Designing a nanobody against a lysozyme inhibitor

The target is a lysozyme inhibitor from Xanthomonadales, and the sequence used here may be just one domain of it.

Target sequence: MRWTWMLLSALATVHLAGCARDQSDTPTRPFTTEGVHFALTPSAARDCDPETVYEAVIGWRVQRPGRVRVDIRVDGAEGELFARSNEPEGSERTGPWVRRGMWFMLVDRDSGEVLAAQRAGPETCD

Starting nanobody, 113 residues: DVQLVESGGGLVQPGGSLRLSCAASESIFSDFLMAWYRQGPGEQRELVAVIFRSGSTVYADSVKGRFTISRDNAKNMVYLLMSNLRPEDTAVYYCNRPSGGPWGQGTQVTVSS

Backbone model:
Amino acid sequence: MRWTWMLLSALATVHLAGCARDQSDTPTRPFTTEGVHFALTPSAARDCDPETVYEAVIGWRVQRPGRVRVDIRVDGAEGELFARSNEPEGSERTGPWVRRGMWFMLVDRDSGEVLAAQRAGPETCD
Amino acid sequence: DVQLVESGGGLVQPGGSLRLSCAASESIFSDFLMAWYRQGPGEQRELVAVIFRSGSTVYADSVKGRFTISRDNAKNMVYLLMSNLRPEDTAVYYCNRPSGGPWGQGTQVTVSS
């Protein structure tokens, strides 16, 4: 009498969560580089409702030698192009479409460097 | 220099539909967020809808469920499909970047019996 014991092959569940980061690159926290000012005014929506929209004025100033050309992008350094300027200082109104959690990125157009990033608040919601 | 040309306006009865078109002269507009605005008689210009390059949209509350913004990036076109039109939708309609800028002539929409 021949006894065949088949070892049950463990079904490896492939976890794909690590590969799901095909989104635009956003930072982990707001920042500015030296000599750079970048701000949203107001910095936050009036409440934590994810559907609440508001209008911001986005201001920038880049104190660097030479000519500075900037792009203002949404949700990544190669994200949606909101505004483009050849001026080292300026401001732009968004219109009432800004939502909590949106990133605004100040990008040097020539180098692709992210000079600053700010996130529309509120940062925390209980 | 970028030029934006609005078209497709006209006179329509309440409950009717119109499709507005916005043609951009340069391909850079396929990279921008784009918007429709409107200005009624004696009113300030107001945002109607925004469309992202990704196809995501934002609508003013007054038009939500009735208007649809869309884009064809290959043709440098932005559209506004307006359905169930009401007299209060009477305005000159403009397309532009959300940050504003030089405005075109717009296209007149008149909703009247």

The site combines strand residues of the target, including Arg73, Leu81, Phe82 and Ala83, with loop residues such as Glu80, Pro96 and Trp97. The nanobody meets it mainly through its three binding loops, CDR1, CDR2 and CDR3. Numbering runs sequentially along each chain and follows no antibody scheme.

Every structure and every shift in binding described here comes from computation, not experiment. Each step makes one or two replacements in the binder and is compared with the reference, the best design up to that point.

Step 1. What does Pro98Glu do in the binder's CDR3? Prediction: affinity is much lower. Pro98 packs against the target's Phe82 and Trp97, whereas the glutamate variant has no reliable modelled pose. A charged group is probably costly to bury between two aromatic rings.

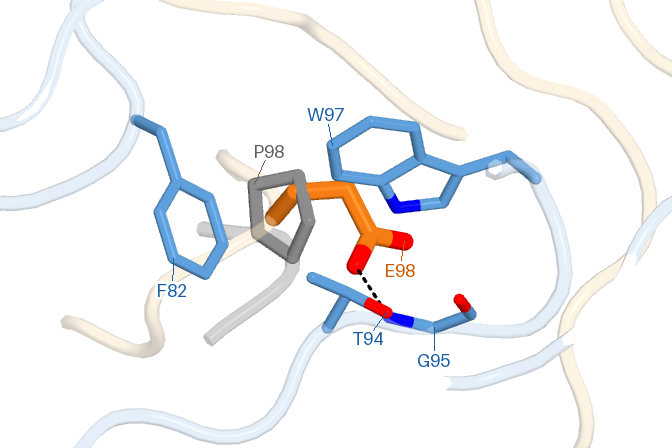
Pro98Glu near the target's Phe82 and Trp97, with the old side chain gray, the new one orange and target residues blue. The close-ups each come from a single predicted structure, whose polar contacts are dashed; the text counts only contacts that most of the models share.

Step 2. How does Phe52Trp, in CDR2, compare? Prediction: affinity is lower. Phe52 rests against the target's Glu80 and Trp97, and with tryptophan the complex cannot be placed with confidence. The larger ring may not fit the available space.

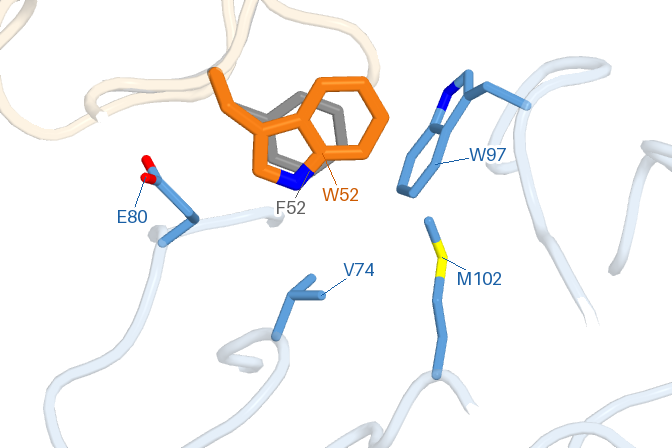
Phe52Trp with the target's Val74, Glu80, Trp97 and Met102.

Step 3. What follows from Phe52Thr together with Arg53His in CDR2? Prediction: the pair gives much lower affinity. In the reference, Phe52 supplies a ring for packing, while Arg53 hydrogen-bonds to the backbone of the target's Glu78 and, through its own backbone, to Glu80. It also lies near the like charge of the target's Arg73. The variant's pose is uncertain, and neither replacement can be blamed alone.

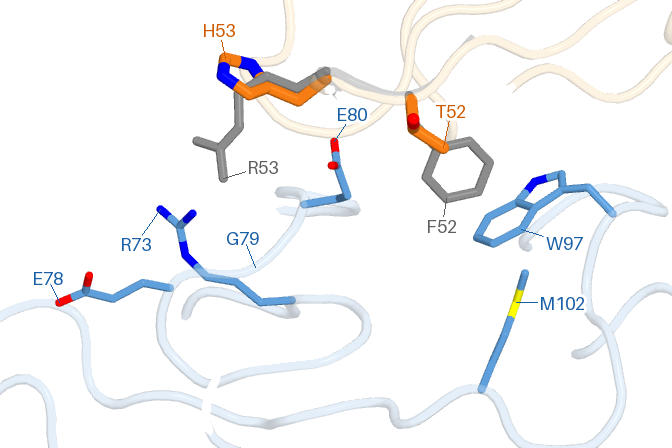
Phe52Thr and Arg53His laid onto the earlier design's pose, near the target's Arg73, Glu78, Glu80 and Trp97.

Step 4. What happens with Thr57Asn, further along CDR2? Prediction: affinity is higher, and this design becomes the reference. Thr57 only grazes the target's Arg99, but Asn57 hydrogen-bonds to it through the binder's backbone. The binder's Leu47 gains packing on the target's Trp97, and its Arg53 gains packing and a salt bridge with Glu80, while its Asp31 and Leu33 stop packing on the target's Leu81. These scattered changes suggest that asparagine helps by letting the binder settle differently.

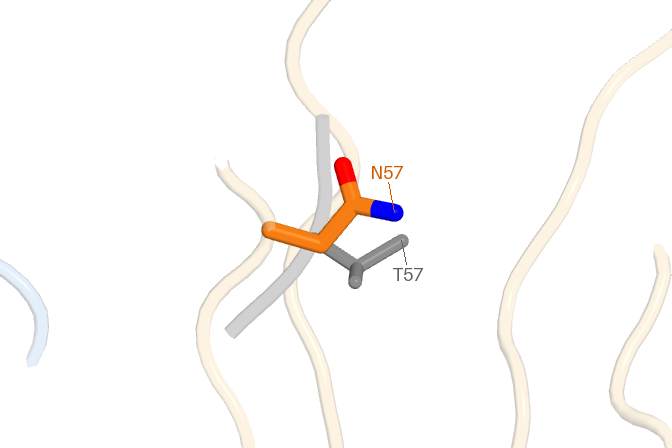
Thr57Asn, with no target residue close enough to be drawn.

Step 5. And Val58Gly, next door in CDR2? Prediction: affinity ends up much lower. Val58 packs on the target's Trp97, and no dependable pose emerges with glycine. Removing the side chain probably uncovers part of that ring and may also loosen the loop.

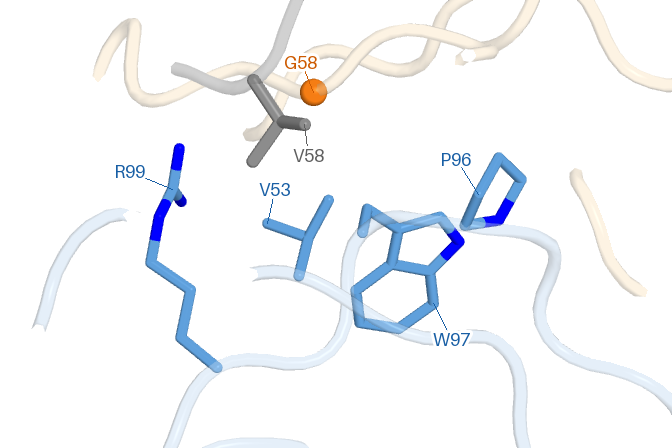
Val58Gly with the target's Val53, Pro96, Trp97 and Arg99.

Step 6. How do Phe52Tyr in CDR2 and Ser99Tyr in CDR3 fare together? Prediction: much lower affinity results. In the reference, the binder's Phe52 touches the target's Glu80, Trp97 and Met102, and its Ser99 lies against Phe82. The variant's placement is unresolved. Either the added hydroxyl at 52 or the added bulk at 99 could be responsible.

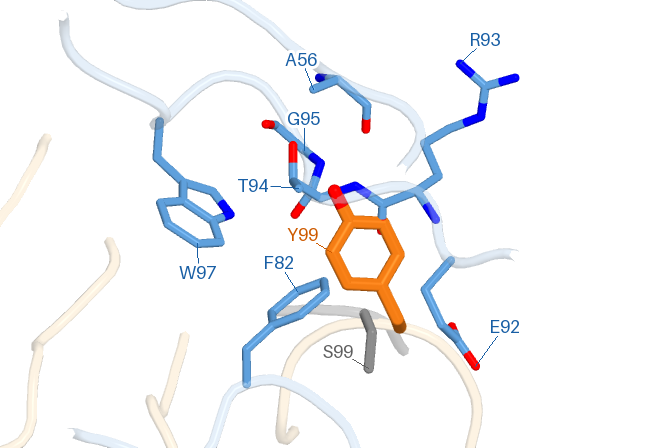
Ser99Tyr laid onto the earlier design's pose, near the target's Phe82, Glu92 and Trp97.

Step 7. What comes of Asp31Met with Phe32Ile in CDR1? Prediction: affinity is far lower. Asp31 forms a salt bridge with the target's Arg73 and a backbone-to-backbone hydrogen bond with Leu81, while Phe32 covers the target's Leu81, Phe82 and Ala83. The variant has no trustworthy pose. Methionine cannot form the salt bridge and isoleucine lacks the broad ring, so both may contribute.

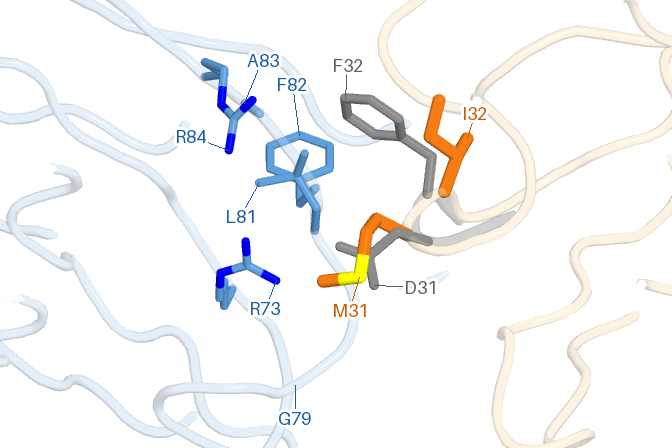
Asp31Met and Phe32Ile near the target's Arg73, Leu81, Phe82 and Ala83.

Step 8. What about Phe32Met by itself? Prediction: affinity is about the same, and the reference stays. Methionine merely brushes the target's Leu81, giving up the ring's packing along that strand, and the binder's Phe52 loses contact with the target's Glu80. The contacts do not explain why these losses cost so little.

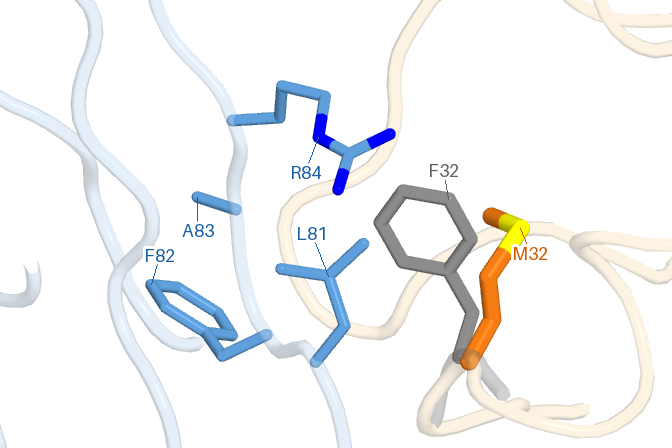
Phe32Met beside the target's Leu81, Phe82 and Ala83.

Step 9. How does Phe32Ile do by itself? Prediction: this replacement gives lower affinity. Isoleucine keeps the packing on the target's Leu81 but not on Phe82 or Ala83. Since methionine loses more contact without a penalty, the trouble may be isoleucine's branching close to the backbone. The drop is milder than in step 7, suggesting that Asp31Met adds a cost there.

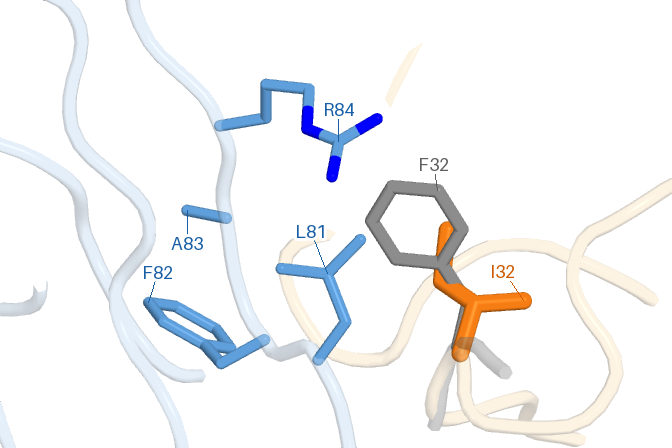
Phe32Ile beside the target's Leu81, Phe82 and Ala83.

Step 10. What does Pro98Ile do in CDR3? Prediction: affinity is essentially unchanged, so the replacement is not kept. Like proline, isoleucine packs on the target's Phe82 and Trp97, as suits a nonpolar side chain. The binder's Ser99 gains a hydrogen bond to the backbone of the target's Phe82 and packing on Ala83, with no clear benefit.

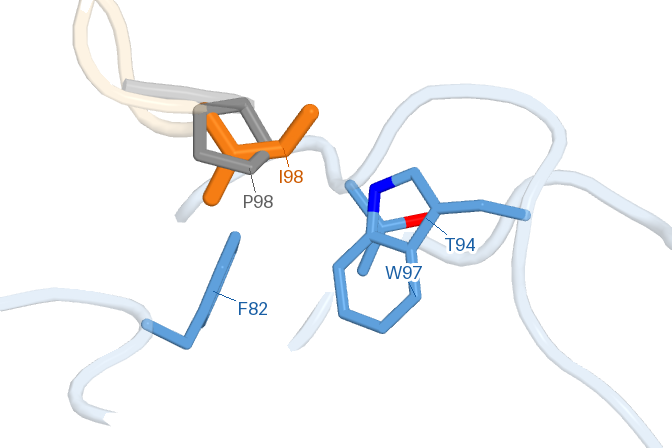
Pro98Ile with the target's Phe82, Thr94 and Trp97.

Step 11. And Ser99Lys, in the same loop? Prediction: affinity is much lower. Serine lies against the target's Phe82; lysine keeps that contact, adds Ala83 and forms a salt bridge with Glu92. These gains do not account for the result. Perhaps confining a long, charged side chain costs more than the salt bridge returns.

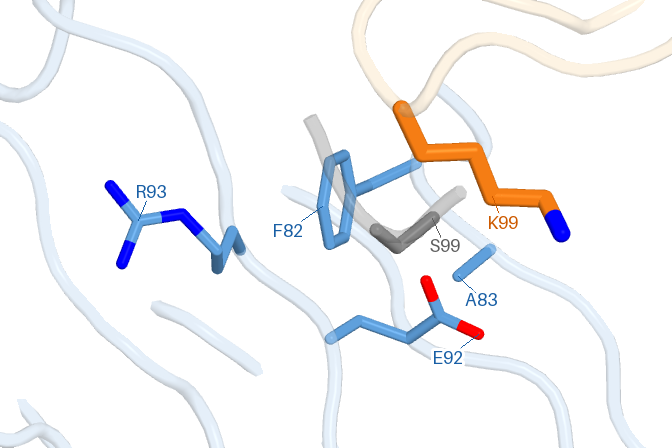
Ser99Lys near the target's Phe82, Ala83 and Glu92.

Step 12. What is the effect of Asn57Glu in CDR2? Prediction: lower affinity follows. The backbone hydrogen bond to the target's Arg99 disappears, and glutamate finds no lasting partner despite its opposite charge. The other contact changes of step 4 also reverse, supporting the idea that asparagine influences how the whole binder sits.

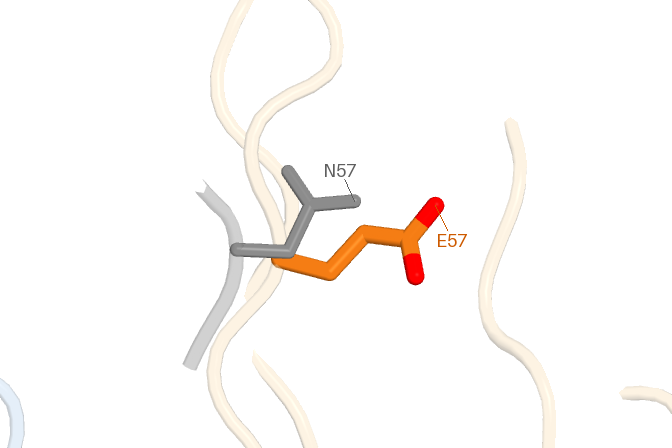
Asn57Glu, with no target residue near enough to be shown.

Step 13. How do Arg53Leu and Ser56Asn fare together in CDR2? Prediction: affinity is higher, and both enter the reference. Leu53 keeps the packing and backbone hydrogen bond with the target's Glu80, but gives up arginine's salt bridge to it and the bond to Glu78. Asn56 keeps serine's backbone hydrogen bond to the target's Arg99 and adds one through its side chain. Elsewhere, the binder's Phe32 leaves the target's Phe82, and its Phe52 leaves Glu80. The new amide bond may help, as may removing a positive charge near the target's Arg73, but the credit cannot be divided.

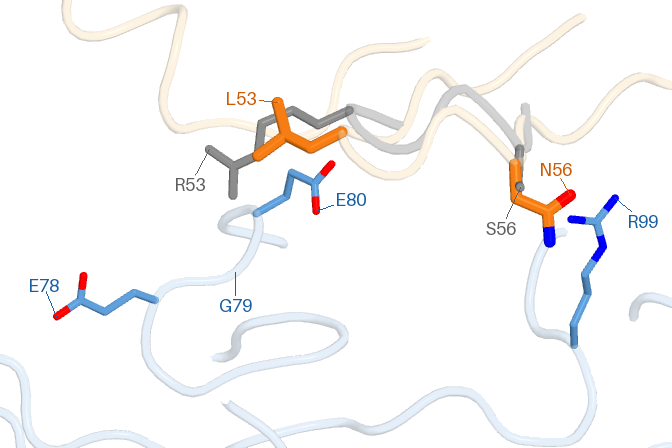
Arg53Leu and Ser56Asn with the target's Glu78, Gly79, Glu80 and Arg99.

Step 14. What does Pro98Ile do on this reference? Prediction: affinity is higher, and the replacement is carried forward. Isoleucine again takes over proline's packing on the target's Phe82 and Trp97, so the contacts leave the gain unexplained. Comparison with step 10 suggests that its value depends on the CDR2 replacements made since.

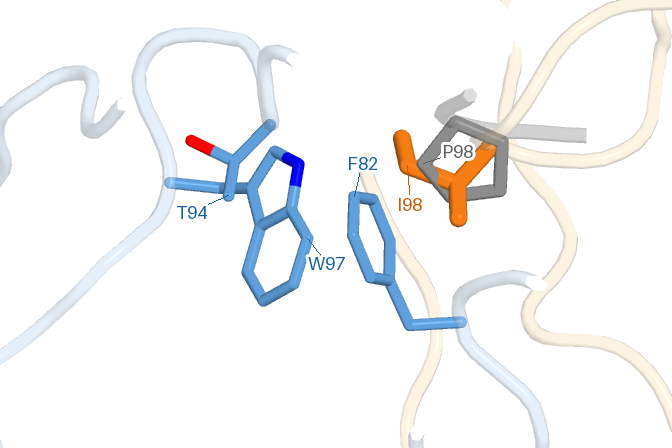
Pro98Ile on the updated reference, with the target's Phe82, Thr94 and Trp97.

Step 15. What happens with Leu33Thr in CDR1 plus Ile98Val in CDR3? Prediction: together they give far lower affinity. Leu33 packs on the target's Glu80, Phe82 and Trp97 and pairs backbones with Leu81, while Ile98 shares the same two rings. No convincing pose is found for the variant. Shortening both side chains may leave a gap, though their separate effects are unknown.

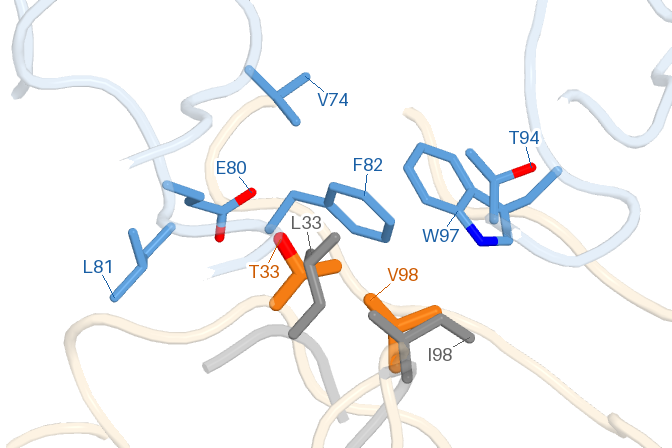
Leu33Thr and Ile98Val near the target's Glu80, Leu81, Phe82 and Trp97.

Step 16. What does Ile98Asn do in CDR3? Prediction: affinity is lower. Isoleucine's packing gives way to faint contact with the target's Phe82, Gly95 and Trp97, and the binder's Ser99 loses its hydrogen bond to the backbone of the target's Phe82. Like glutamate, asparagine is probably too polar for this aromatic surface.

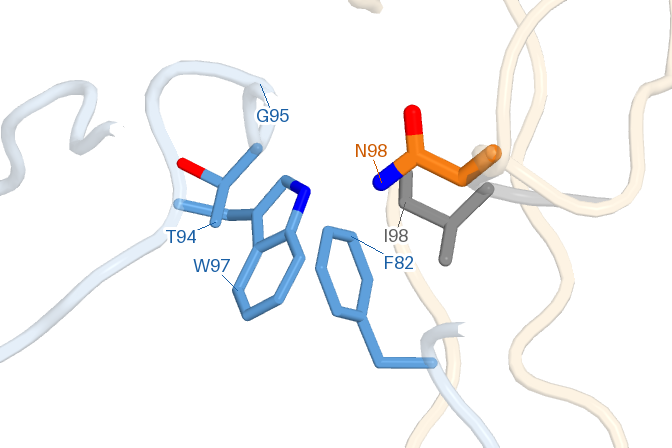
Ile98Asn with the target's Phe82, Thr94, Gly95 and Trp97.

The best design overall is that of step 14, carrying Arg53Leu, Ser56Asn, Thr57Asn and Pro98Ile. Its predicted affinity is much higher than the starting nanobody's, and its interface is modelled with confidence.

Final sequence: DVQLVESGGGLVQPGGSLRLSCAASESIFSDFLMAWYRQGPGEQRELVAVIFLSGNNVYADSVKGRFTISRDNAKNMVYLLMSNLRPEDTAVYYCNRISGGPWGQGTQVTVSS

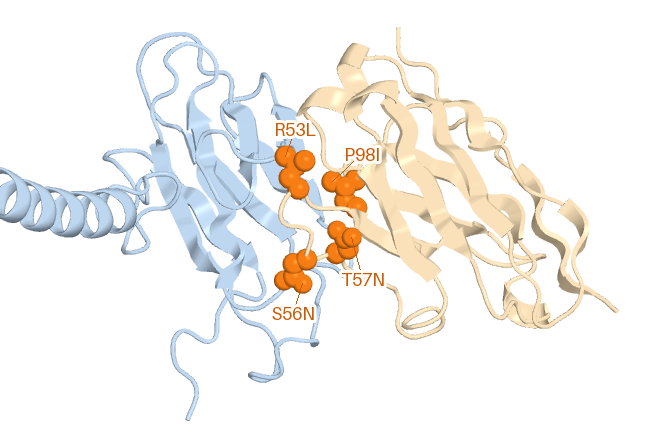
The whole final complex, with the target pale blue, the binder pale orange and side chains that differ from the start as orange spheres.

What does this target want from a binder? The predictions favor nonpolar cover for its Phe82 and Trp97. The binder's Leu33 and Ile98 touch both rings, while Leu47, Val50, Phe52 and Val58 gather around Trp97. Phenylalanine is preferred to tryptophan at binder position 52, and either phenylalanine or methionine serves at 32.

Around this core, the predictions favor specific polar contacts. The binder's Asp31 pairs with the target's Arg73, and the backbones of binder residues 31 and 33 bond to its Leu81. Asparagines at 56 and 57 engage the target's Arg99, with the one at 56 tested only alongside leucine at 53. The binder's small Ser99 bonds to the backbone of the target's Phe82, and its Lys64, never varied, forms a salt bridge with the target's Glu51.

In the binder, the predictions argue against polar or charged side chains at 98, glycine at 58, isoleucine at 32, glutamate at 57, lysine at 99, and shortening 33 and 98 together. An extra salt bridge is not enough by itself to raise predicted affinity.